Engineer: A binder has to make contact with a protein surface more favorable than contact with water. This site is largely helical, with nonpolar side chains set among polar and charged ones, and it belongs to a gene transfer agent family protein from Methylocystaceae.

The target sequence is: MPQTCIHADLAGRRRKFELRLGEIGELERLCNAGIGAIYMRLVSMQWRNDDIRETIRLGLMGGGASEPDATMVVMRYIDPEPKGRHLALAASILSACIEGAPEGNAEGEGPKSDASETSPPSTKSAAPSA

The starting design, a 69-residue minibinder, is: LLVPEELLSPEELVEQRAYLRVVNRALPFFYRTGVMTARQRRAYRRYRRLEGTPEGPRARERVLRHFRP

Analyst: Every structure and binding effect here is computed, and none is measured. Each round alters the working design, meaning the best binder so far, and is compared with it.

Engineer: Binder F30, in helix 1, rests against target Y39, M40 and V43. I'm tempted to drop F30Y. Would that mean missing a better binder?

Analyst: No, drop it; predicted binding declines. The tyrosine hydrogen-bonds to the target's M40 backbone but leaves V43, and binder Y19 loses target A91. The new bond apparently doesn't repay the lost packing.

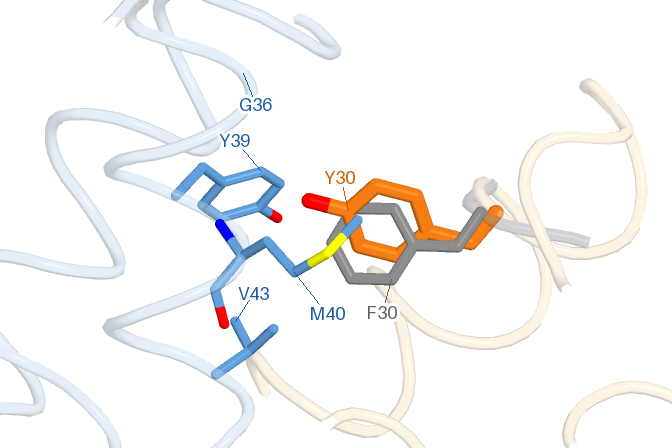
F30Y, with the old side chain gray, the new one orange, and target Y39, M40 and V43 blue. Here and below, any dashes link polar atoms that lie close in one sampled model; the description keeps to bonds found in a majority of the models.

Engineer: Binder A26, a turn earlier, sits against target Y39 and V43. How would you describe the impact of A26I?

Analyst: Strongly negative, most likely. No reliable bound arrangement emerges, so I can only infer that a branched side chain is too bulky here.

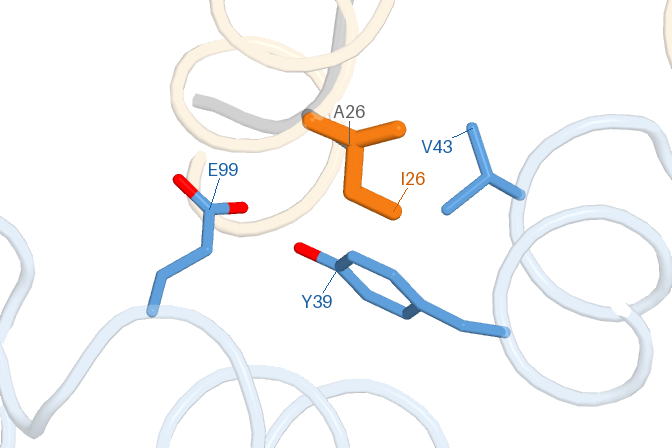
A26I laid onto the earlier design's pose, beside target Y39, V43 and E99.

Engineer: In helix 1, binder Y19 hydrogen-bonds to the backbone of target L42 and V43 and touches V43, M45, L87, A88 and A91. Binder V22 meets target A91 and S92, while loop residue E5 has no steady partner. With E5N, Y19F and V22A together, would binding suffer?

Analyst: Yes, it is predicted to suffer. F19 lacks the hydrogen bonds and the A91 contact, A22 only grazes the target, and N5 stays free. Binder E15 gains a salt bridge to target R85. Lost valine packing may matter, but this round doesn't separate the substitutions.

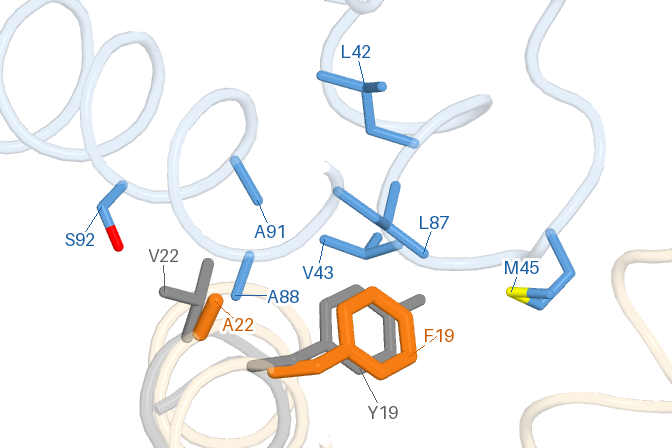
Y19F and V22A among target L42, V43, M45, L87, A88, A91 and S92.

Engineer: Binder F67, in helix 3, touches target M40 and S44, and its backbone hydrogen-bonds to Q46. True or false: F67M makes a weaker binder.

Analyst: False; modelled binding barely shifts. Methionine keeps only the M40 contact, which suggests the aromatic ring is dispensable.

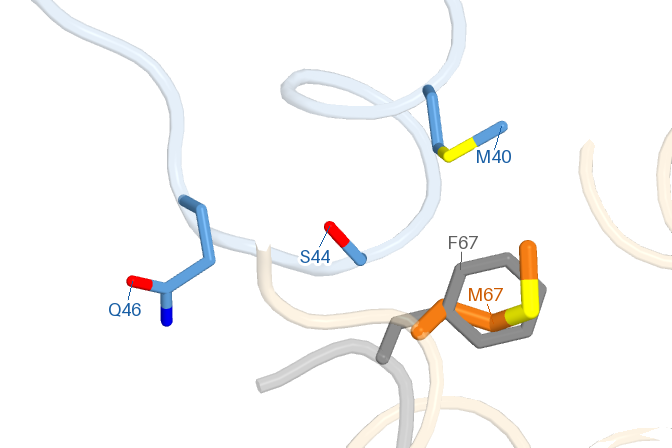
F67M beside target M40, S44 and Q46.

Engineer: Binder A26 meets target Y39 and V43, L64 in helix 3 also meets V43, and loop residue R68 brushes target Q46. Would combining A26L, L64R and R68N hurt the binder's grip?

Analyst: Yes, predicted binding weakens sharply, and the model finds no trustworthy pose. Crowding at position 26 would fit the A26I result, though either other substitution could contribute.

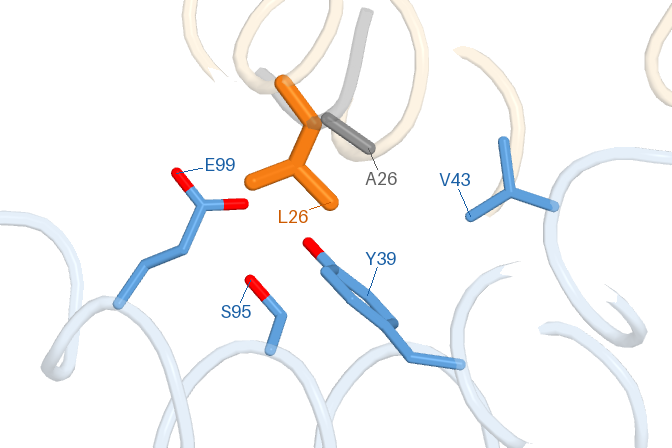
A26L laid onto the earlier design's pose, near target Y39, V43, S95 and E99.

Engineer: Binder P4, in the opening loop, has no lasting target contact. Would skipping P4S mean missing a better binder?

Analyst: No, it is expected to bind about the same. Serine doesn't engage the target either, so P4 stays.

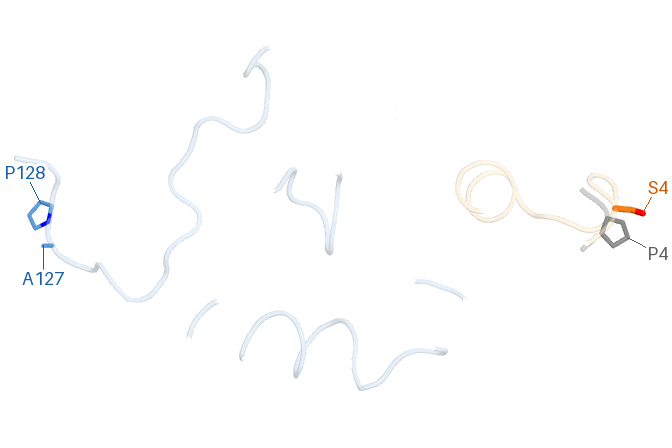
P4S with target A127 and P128.

Engineer: Binder Y19 has its hydrogen bonds to the target backbone and its ring among target V43, M45, L87, A88 and A91. What is the impact of Y19H?

Analyst: Negative, most likely. Histidine keeps V43, M45 and L87 but loses both alanines and the hydrogen bonds, although binder E15 again pairs with target R85. A smaller, more polar ring probably covers this nonpolar patch less well.

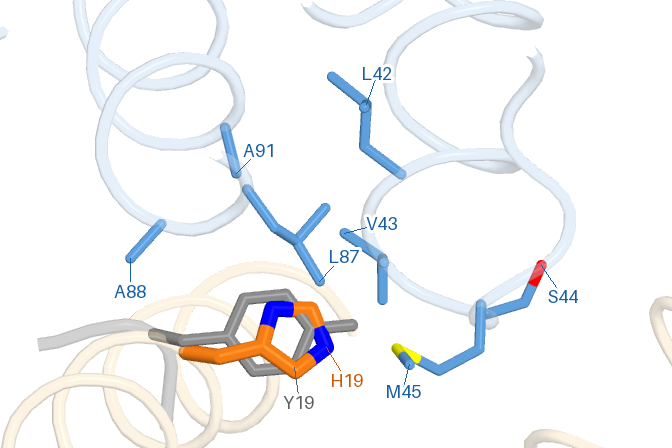
Y19H among target L42, V43, M45, L87, A88 and A91.

Engineer: Binder L64 leans on target V43. If L64P were made, would binding suffer?

Analyst: Yes, computed binding suffers. Proline holds no steady target contact, and because it lacks a backbone amide hydrogen, it may also disturb helix 3.

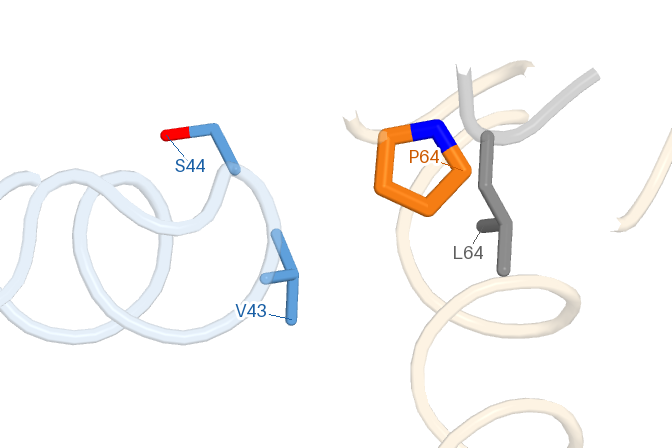
L64P near target V43 and S44.

Engineer: Binder R68 only skims target Q46. True or false: R68H weakens binding.

Analyst: False; predicted binding hardly moves. Histidine lies against Q46 and hydrogen-bonds to the target's S44 backbone. The pose shifts, and binder R21 bonds to the backbone of target P111. These extra contacts bring no evident benefit, so R68 stays.

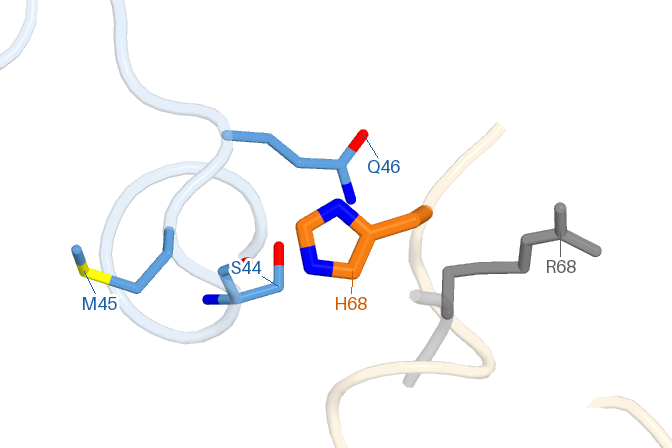
R68H beside target S44, M45 and Q46.

Engineer: Back to binder L64, against target V43. Would L64T hurt the grip?

Analyst: No, binding is expected to hold steady. Threonine touches target S44 instead. The V43 contact thus seems replaceable, and proline's cost may lie in the backbone. The working design keeps L64.

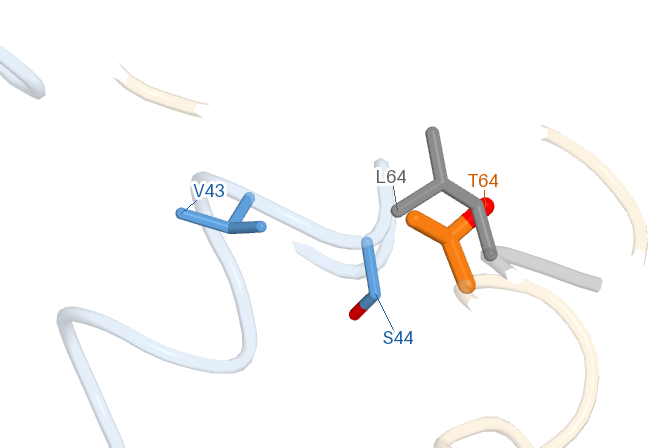
L64T near target V43 and S44.

Engineer: Binder A18, in helix 1, just reaches target A88. Would I miss a better binder by dropping A18P?

Analyst: No, drop it; predicted binding falls steeply, with no dependable pose. Since the alanine touches so little, the likely cause is proline distorting the main binding helix.

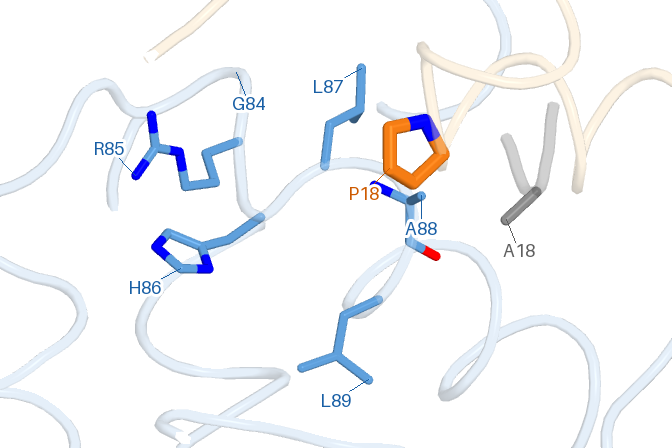
A18P laid onto the earlier design's pose, near target R85, L87 and A88.

Engineer: Binder F67 still touches target M40 and S44, with its backbone bonded to Q46. How would you describe the impact of F67L?

Analyst: Positive, most likely, and it enters the working design. Leucine keeps M40 and S44, though this model lacks the Q46 bond and binder Y19 loses target A91. A compact, branched side chain may fit better than a ring or a flexible methionine, but the contacts alone don't explain the gain.

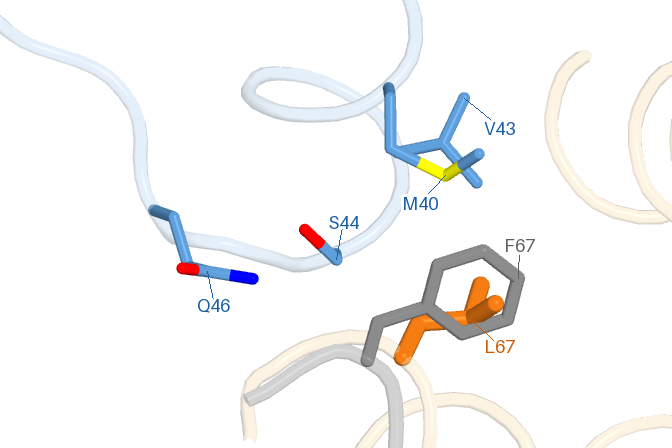
F67L beside target M40, V43, S44 and Q46.

Engineer: Binder A26 puts its methyl group against target Y39 and V43. Would binding suffer with A26G?

Analyst: Yes, in the prediction it suffers. Glycine scarcely reaches either residue. Binder V22 trades target S92 for V43, L87 and A88, while binder Y19 loses target A88 and its bond to L42. Alanine seems to fill a tight space, and it also favors a helix more than glycine does.

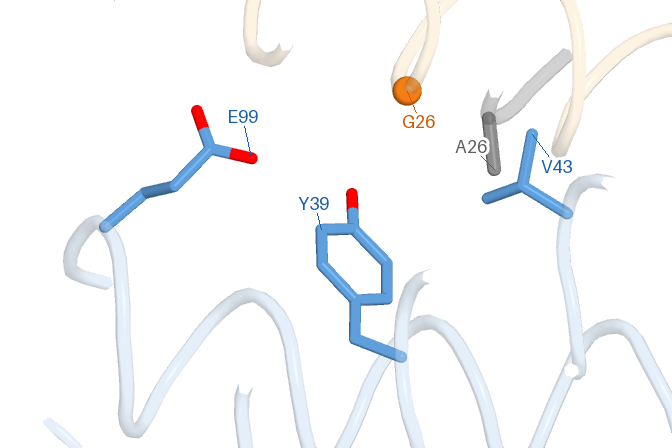
A26G beside target Y39, V43 and E99.

Engineer: Binder Y19 bonds to the backbone of target L42 and V43 and now touches V43, M45, L87 and A88. True or false: Y19F alone makes a weaker binder.

Analyst: False, it is predicted to bind more strongly, and it joins F67L in the working design. Phenylalanine gives up the hydrogen bonds but adds packing against target L42 and A91, while binder L67 loses target M40. Nonpolar coverage seems to matter more than a hydroxyl, which is costly to strip of water. That casts suspicion on V22A in the earlier trio, although the background differs.

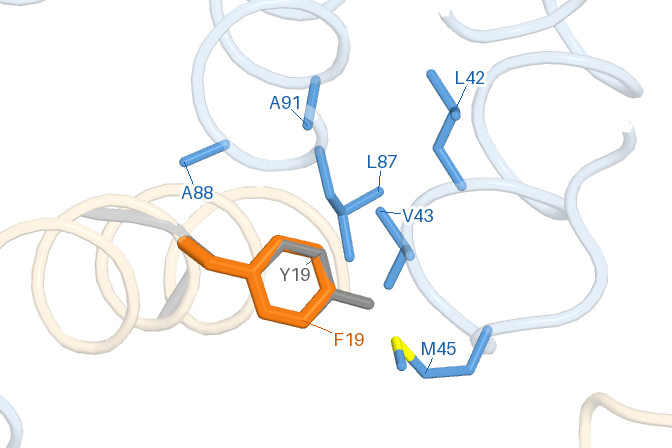
Y19F, with the old binder laid onto the new pose, among target L42, V43, M45, L87, A88 and A91.

Engineer: Binder F29, in helix 1, lies on target I98 and E99. Binder L67 now touches target S44 and bonds through its backbone to Q46, and R48 in binder helix 2 has no steady partner. Would F29Y, R48K and L67M together hurt the grip?

Analyst: Yes, modelled binding weakens. The pose shifts, Y29 keeps the same partners, K48 stays free, and M67 touches only target M40. Giving up leucine is a plausible cause, though it isn't isolated here.

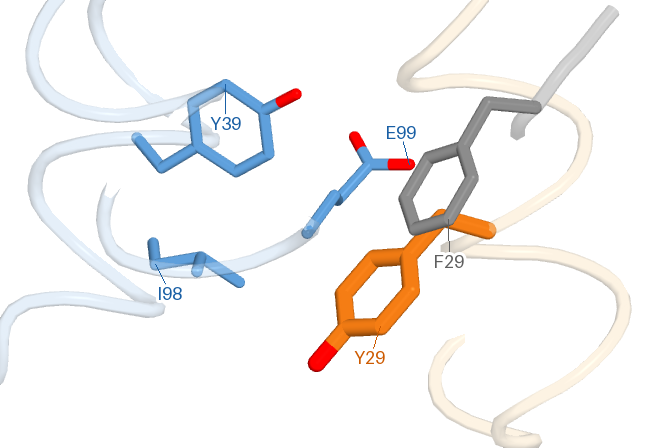
F29Y near target Y39, I98 and E99.

Engineer: Binder L67 has those same S44 and Q46 contacts, R68 rests on target Q46, and the binder's own Y44, in helix 2, has no steady contact. Would dropping the combination Y44F, L67F and R68W mean missing a better binder?

Analyst: No, drop it; predicted binding declines greatly. Yet F67 touches target M40 and S44 and keeps the Q46 bond, W68 covers target M45 and Q46, and F44 stays free. Undoing F67L may contribute, but the contacts don't explain so large a loss.

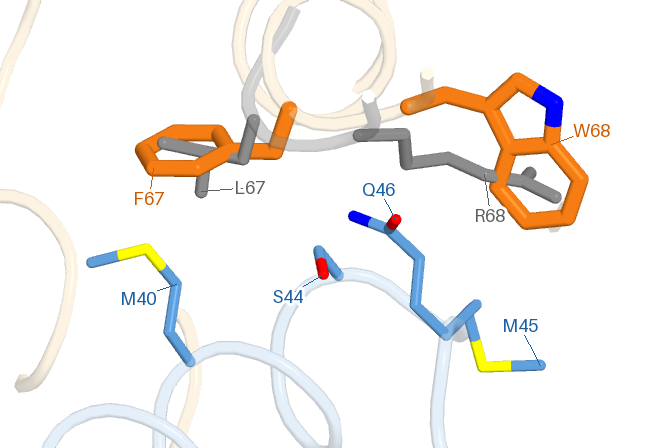
L67F and R68W beside target M40, S44, M45 and Q46.

Engineer: With binder F29 on target I98 and E99, what is the impact of F29Y by itself?

Analyst: Negligible, most likely, so F29 stays. Tyrosine keeps both partners, though the pose shifts and binder V23 loses target V43. The hydroxyl seems tolerated, which points toward L67M or R48K in the earlier combination.

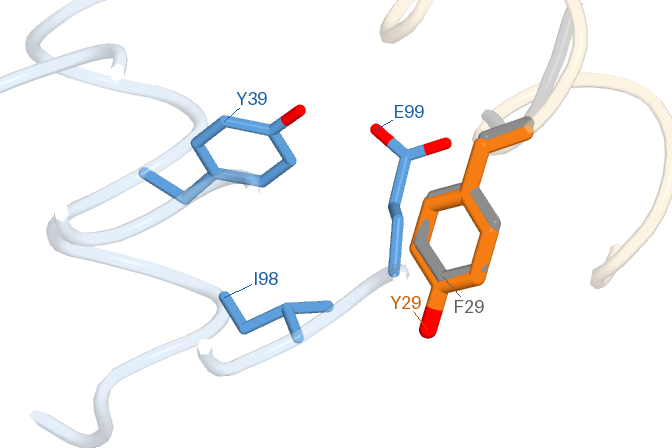
F29Y beside target Y39, I98 and E99.

Engineer: Binder E15, in helix 1, lies against target R85, while its neighbor Q16 and loop residue L2 have no steady contacts. With L2F, E15Q and Q16R, would binding suffer?

Analyst: No, predicted binding actually improves, and all three are kept. Q15 only brushes target R85 and A88, and F2 and R16 find no steady partners. Binder L67 regains target M40 as binder V35 loses it. These contacts don't explain the gain, and no single substitution can take the credit.

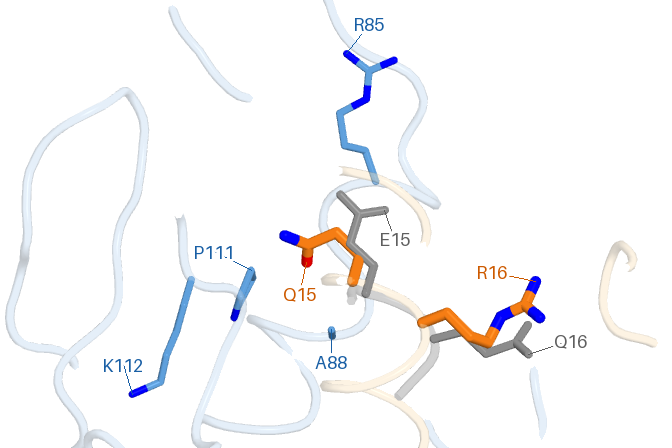
E15Q and Q16R with target R85, A88, P111 and K112.

Engineer: Which design comes out best overall?

Analyst: The one carrying L2F, E15Q, Q16R, Y19F and F67L. It is predicted to bind far better than the start, with a confidently modelled interface.

Its sequence is: LFVPEELLSPEELVQRRAFLRVVNRALPFFYRTGVMTARQRRAYRRYRRLEGTPEGPRARERVLRHLRP

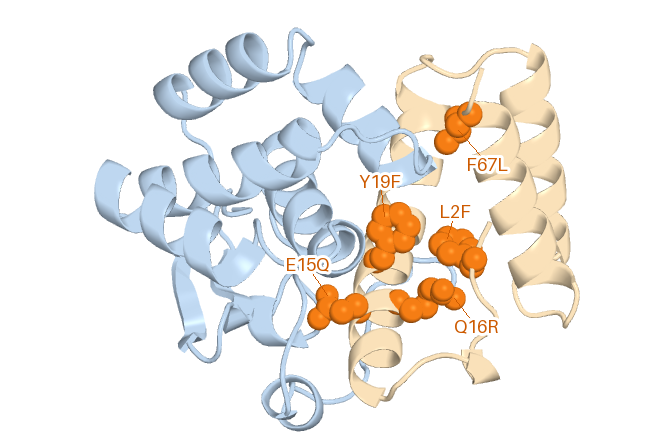
The whole final complex, with the target pale blue, the binder pale orange and the side chains that differ from the start as orange spheres.

Engineer: So what does this target want from a binder?

Analyst: The predictions favor an intact helix 1 with a closely fitted nonpolar face. That means phenylalanine at binder position 19 for the patch around target M45 and L87, alanine at 26 against target Y39 and V43, and phenylalanine at 30 beside target M40. Binder V22 and an aromatic ring at 29 extend that face, while binder R25 hydrogen-bonds to target S95 and the G100 backbone. In helix 3, leucine is favored at 67, against target M40 and S44, and position 64 accepts leucine or threonine.

They disfavor proline at binder positions 18 and 64, bulk or glycine at 26, histidine at 19 and tyrosine at 30. At this site, an added hydrogen bond is no guarantee of better predicted binding, especially when it costs nonpolar packing.